# Designing a minibinder for the exodeoxyribonuclease 7 small subunit

The target is the exodeoxyribonuclease 7 small subunit from Desulfovibrionaceae.

Target sequence: MSAKKPTFEKNIDRLRAIVEQLESGELPLDLGVSLYKEGQTLAASCRTQLEEARLVVSQATPEGLKPFDHAAGEEN

Starting binder: MSLEEMEEILEELEEEFDEIEEEFEEAESKEELFEVFIKFTDLFKKLLILAEELEEEIRKSGSKAAKEAYRRAIEIRKEILKNMREIIDKL

All structures and binding outcomes here come from computational prediction, not from measurement.

## Contacts from the binder's second and third helices

In helix 2, binder E31 lies against target R47 and L50 and forms a salt bridge with R54, while binder D42 grazes target Y36 and Q40. What does E31K+D42H do to affinity for the target?

It lowers predicted affinity sharply, and the model cannot place the binder reliably. A lysine between two target arginines plausibly replaces attraction with repulsion, though H42 may contribute.

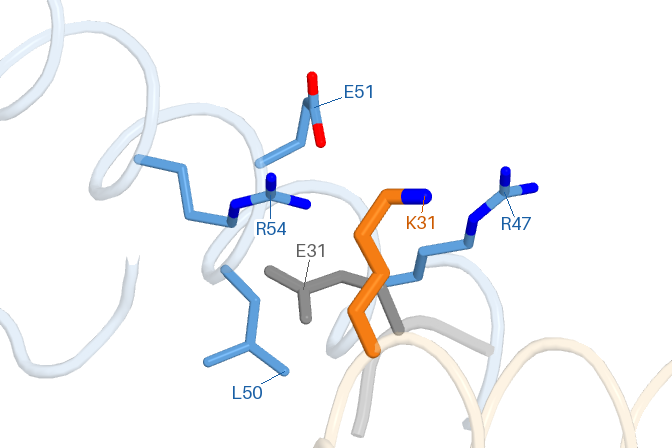
E31K beside target R47, L50, E51 and R54, with the old side chain gray, the new one orange and target residues blue. These views use one predicted model apiece and draw its polar contacts as dashes; the text follows the consensus of the predictions, so the two can differ.

Binder I38 rests on target Q40, A43 and A44, and L81, in helix 3, meets target L22 and E23. Does binding get worse or better with I38M+L81A?

Much better, by prediction, and this variant becomes the running best. M38 keeps both alanines and hydrogen-bonds to Q40 through its backbone, while A81 touches only E23. Binder E35 gains a salt bridge to target R47, F44 reaches target L27, and T41 trades its Q40 hydrogen bond for packing. A flexible methionine and a smaller residue at 81 may together let the helices settle better.

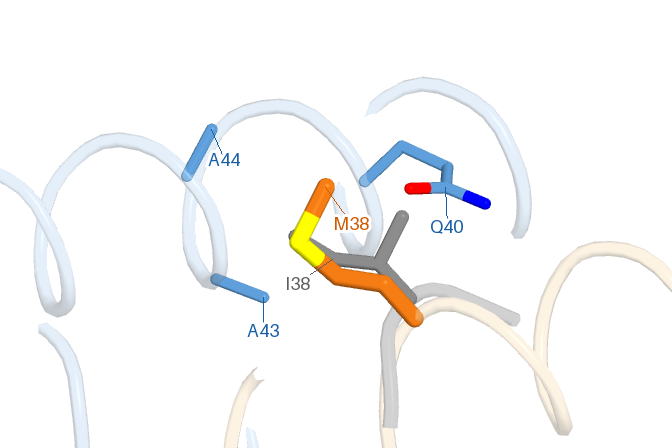
I38M with target Q40, A43 and A44.

Binder E31 now contacts target L50 and pairs with R54, and R77, in helix 3, only brushes target L27. How is binding affected by E31F+R77V?

Very negatively, the prediction says, with no trustworthy arrangement of the complex. A rigid ring may be too bulky at 31, but the loss of R77 could also matter.

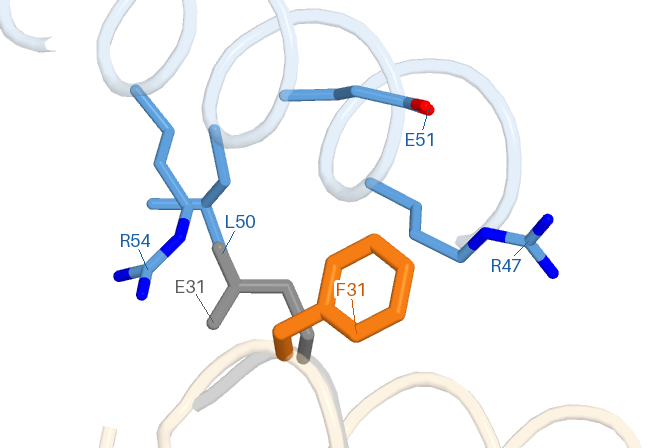
E31F with target R47, L50, E51 and R54.

## The aromatic residues and the ends of helix 2

Binder F37 sits against target L15, V19 and A43, and F44 against target L22 and L27. Does F37W+F44D bring about stronger binding than that of the running best?

No, predicted binding weakens. W37 keeps the old contacts and adds target G39. D44 leaves both leucines and hydrogen-bonds to target Y36, while binder L48 shifts from target G32 to Y36. The likelier cost is D44, since a carboxylate cannot supply a ring's nonpolar cover.

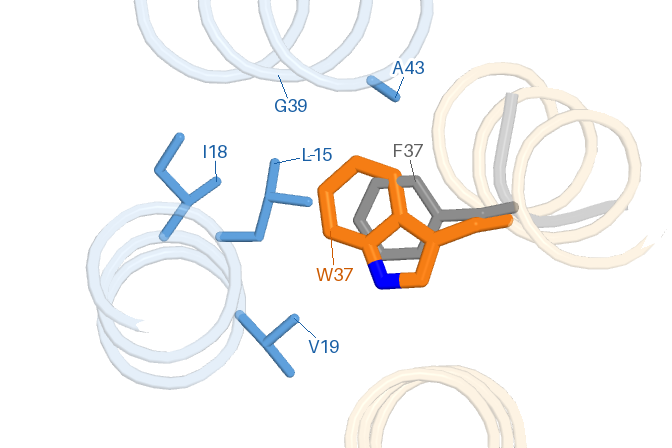
F37W with target L15, I18, V19, G39 and A43.

Binder E52 leans on target L29, and R77 sits at the edge of target L27. Is E52D+R77D expected to be affinity-enhancing or affinity-reducing?

It is expected to be strongly reducing. D52 still touches L29, and D77 has no lasting partner on the target. These small contact changes do not explain the drop. Aspartate favors helices less than either original residue, which may play a part.

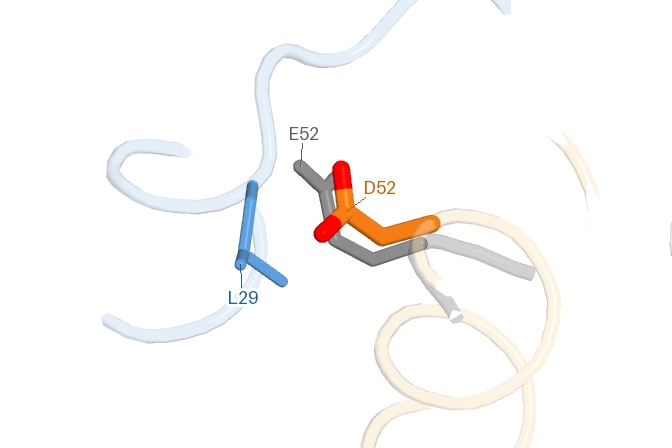
E52D with target L29.

Binder F34 nestles among target F8, I12, A43, C46, R47 and L50, while F44 covers target L22 and L27. What does F34Y+F44Y do to affinity?

It lowers modelled affinity greatly. Y34 loses I12, and Y44 loses L27, although it hydrogen-bonds to the backbone of L22. Hydroxyl groups need room and are costly to bury, so one or both of these largely nonpolar sites probably fits tyrosine poorly.

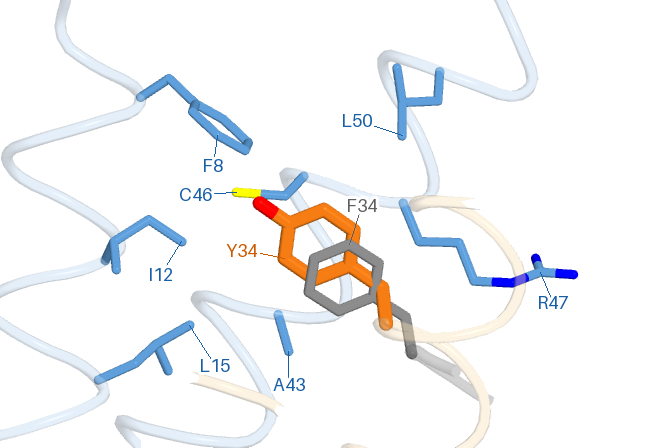
F34Y with target F8, I12, L15, A43, C46, R47 and L50.

Beside binder F44, with its contacts to target L22 and L27, K45 lies along target Y36. Does binding get worse or better with F44M+K45E?

Much worse, most likely. M44 leaves the leucines for Y36, E45 trades Y36 for a salt bridge with target K37, and binder M38 loses its backbone hydrogen bond. The new ion pair seems a poor exchange for the lost packing.

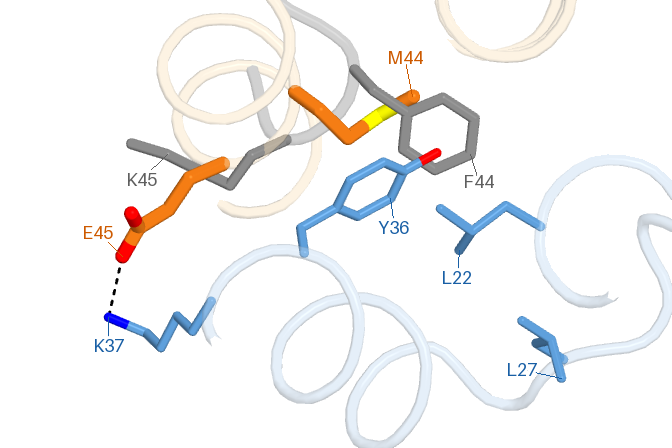
K45E and F44M with target L22, L27, Y36 and K37.

At opposite ends of helix 2's binding face, E31 meets target L50 and R54, and E52 meets target L29. How is binding affected by E31I+E52H?

Positively, in the prediction, and both substitutions enter the running best. I31 gives up the salt bridge but lies against target R47, L50, E51 and R54, while H52 stays on L29. A compact hydrophobe may suit the leucine and the carbon stems of those charged residues better than lysine or phenylalanine does, though H52 may share the credit.

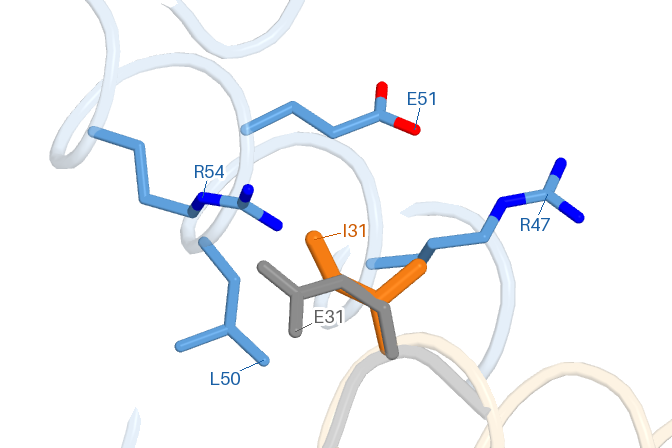
E31I with target R47, L50, E51 and R54.

## Around target L22 and Y36

Binder K45 runs along target Y36, and A81 touches target E23. Does K45A+A81L bring about stronger binding than that of the running best?

No, computed binding weakens. A45 still touches Y36, and binder D42 gains a hydrogen bond to it. L81 regains target L22, but binder M84 loses L22 and R85 loses its packing against E23. Leucine may crowd its neighbors, though shortening K45 could also hurt.

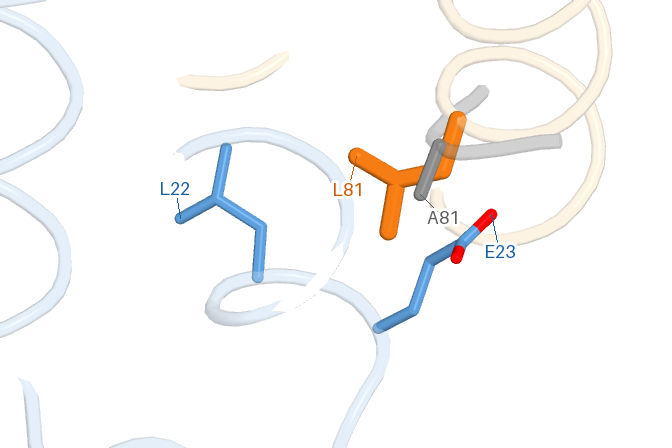
A81L with target L22 and E23.

Binder F37 contacts target L15, V19 and A43, and one turn along, T41 contacts target Y36 and Q40. Is F37W+T41S expected to be affinity-enhancing or affinity-reducing?

It is expected to be enhancing, and this is the new running best. W37 again extends to target G39, while S41 only skims Y36 and Q40. Binder D42 now rests against Y36 and hydrogen-bonds to it, although E35 comes close to the similarly charged target E51 and A81 draws back from E23. Glycine's lack of a side chain probably leaves room for the larger ring, and serine may add space. This also points to D44 as the liability in F37W+F44D.

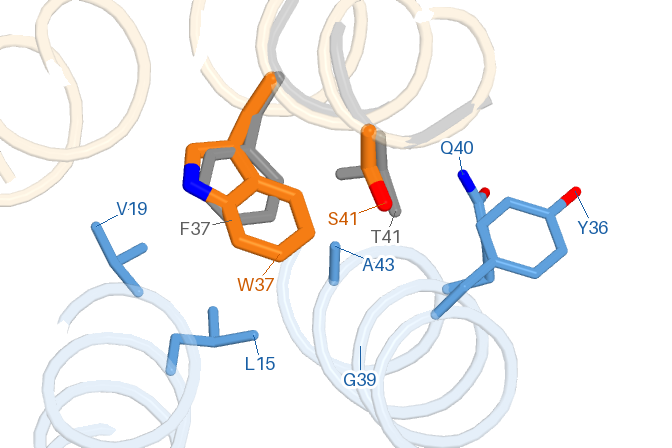
F37W and T41S with target L15, V19, Y36, G39, Q40 and A43.

In helix 3, R77 grazes target L27, and A81 lightly touches target V19 and E23. What does R77K+A81F do to affinity?

It lowers predicted affinity. K77 makes no persistent contact. F81 reaches target L22 and E23, but binder M84 loses L22, F44 loses L27 and D42 no longer lies against Y36. As with leucine, bulk at 81 seems to displace useful neighbors, although the effect of K77 cannot be separated.

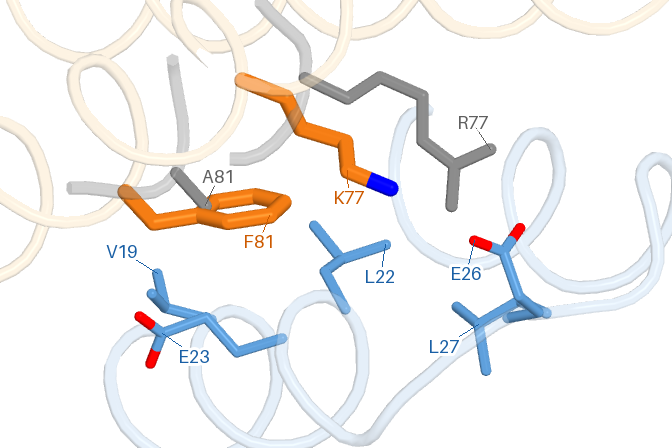
A81F and R77K with target V19, L22, E23, E26 and L27.

Binder F44 covers target L22 and L27, and L48 fits against target L27, L29 and G32. Does binding get worse or better with F44E+L48K?

Far worse, most likely, as the model finds no dependable binding position. Both substitutions put charge against a leucine-rich patch, where shedding water would presumably be costly.

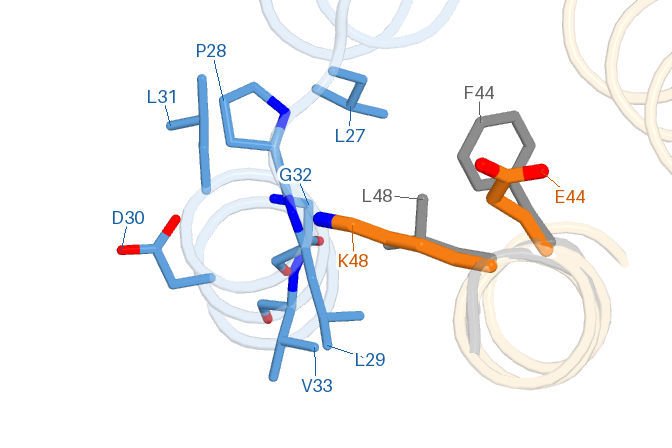
L48K and F44E, overlaid on the running best's pose, with target L27, P28, L29, D30, L31, G32 and V33.

## The F8 pocket and the interface rim

Binder F34 occupies the pocket of target F8, I12, A43, C46, R47 and L50, while D42 touches and hydrogen-bonds to target Y36. How is binding affected by F34L+D42F?

It isn't, really, according to the prediction, so the running best stays. L34 keeps only A43, C46 and R47, and F42 lies against Y36 without the hydrogen bond. Binder M38 loses target A44, and E35 moves away from target E51. Either leucine is adequate at 34 or other changes offset its smaller reach.

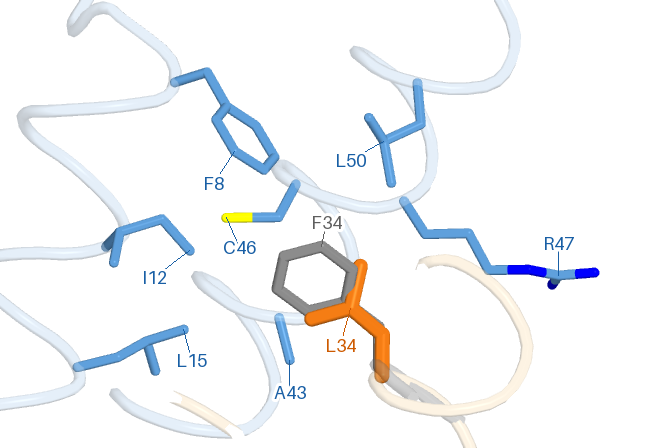
F34L with target F8, I12, L15, A43, C46, R47 and L50.

Binder D42 has its hydrogen bond to target Y36, and I88, in helix 3, rests on target L15 and R16. Does D42R+I88V bring about stronger binding than that of the running best?

No, predicted binding roughly matches it, and neither substitution is kept. R42 only brushes Y36 and Q40, while V88 retains L15 and R16. The hydrogen bond appears dispensable, and a slightly smaller branched side chain seems sufficient at 88.

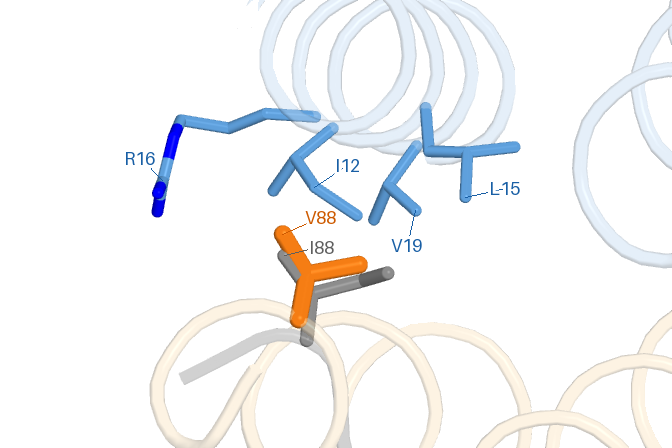
I88V with target I12, L15, R16 and V19.

Binder D42 contacts target Y36, and D89, near the end of helix 3, forms a salt bridge with target R16. Is D42N+D89V expected to be affinity-enhancing or affinity-reducing?

It is expected to be neither, and the running best stands. N42 preserves both the packing and the hydrogen bond, while V89 has no stable contact. The salt bridge probably adds little, as is common for exposed ion pairs.

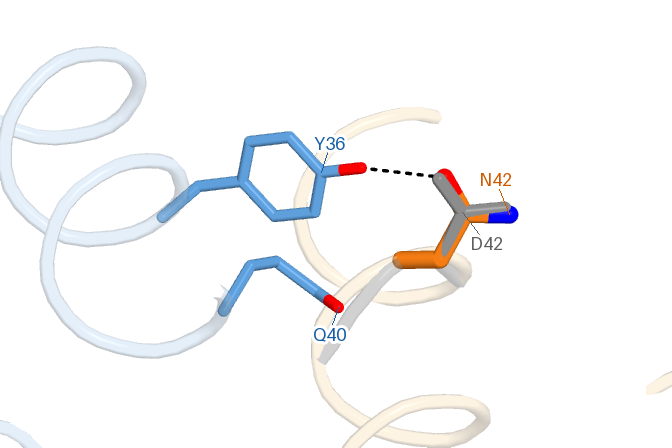
D42N with target Y36 and Q40.

Binder K45 lies along target Y36, and M84, in helix 3, spans target V19 and L22. What does K45V+M84V do to affinity?

It lowers computed affinity sharply. V45 still touches Y36, but V84 keeps only V19. Valine may be too short to reach L22, and branching next to the backbone could destabilize either helix.

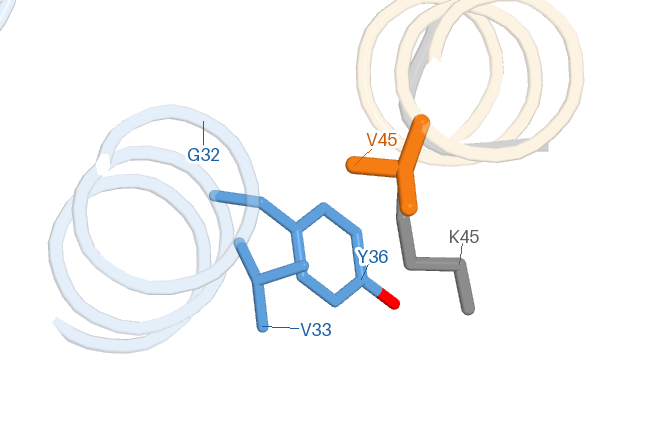
K45V with target G32, V33 and Y36.

## What this target wants from a binder

The best design overall carries E31I+F37W+I38M+T41S+E52H+L81A. It is predicted to bind far better than the starting design, and its interface is modelled with confidence.

Final binder: MSLEEMEEILEELEEEFDEIEEEFEEAESKIELFEVWMKFSDLFKKLLILAHELEEEIRKSGSKAAKEAYRRAIEIRKEIAKNMREIIDKL

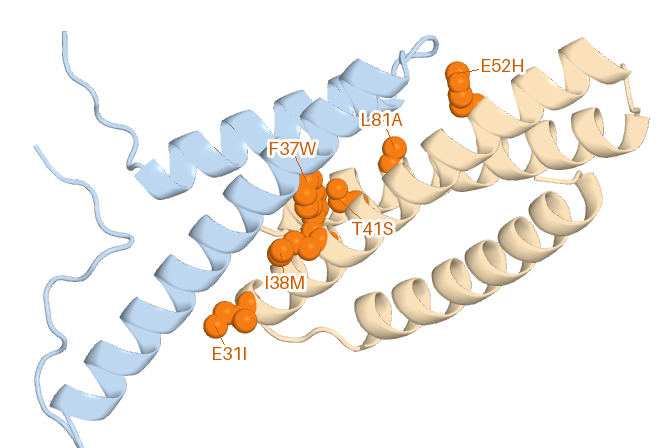
The final complex, with the target pale blue, the binder pale orange and side chains that differ from the start as orange spheres.

The predictions favor a mostly nonpolar stripe along binder helix 2. It runs from a compact I31 against target L50, through F34 near target F8 and I12, to W37 over target G39 and M38 beside target A43 and A44, with a small S41 nearby. F44 and L48 then cover target L22, L27 and L29, K45 lies along target Y36, and H52 meets L29. On helix 3, the predictions favor a small residue at 81, a long M84 reaching target V19 and L22, and isoleucine or valine at 88.

Binder position 42 tolerates phenylalanine, arginine or asparagine, 34 can accept leucine, and the D89 salt bridge seems optional. Because substitutions come in pairs, these single-position preferences remain inferences.

The predictions disfavor lysine or phenylalanine at 31, tyrosine at 34, charge at 44 or 48, aspartate at 52, bulk at 81 and valine at 84. Every variant that replaces F44, K45 or R77 fares worse, though the faint contact of R77 does not explain its part. Overall, they favor preserving well-fitted nonpolar packing over trading it for a new hydrogen bond or salt bridge.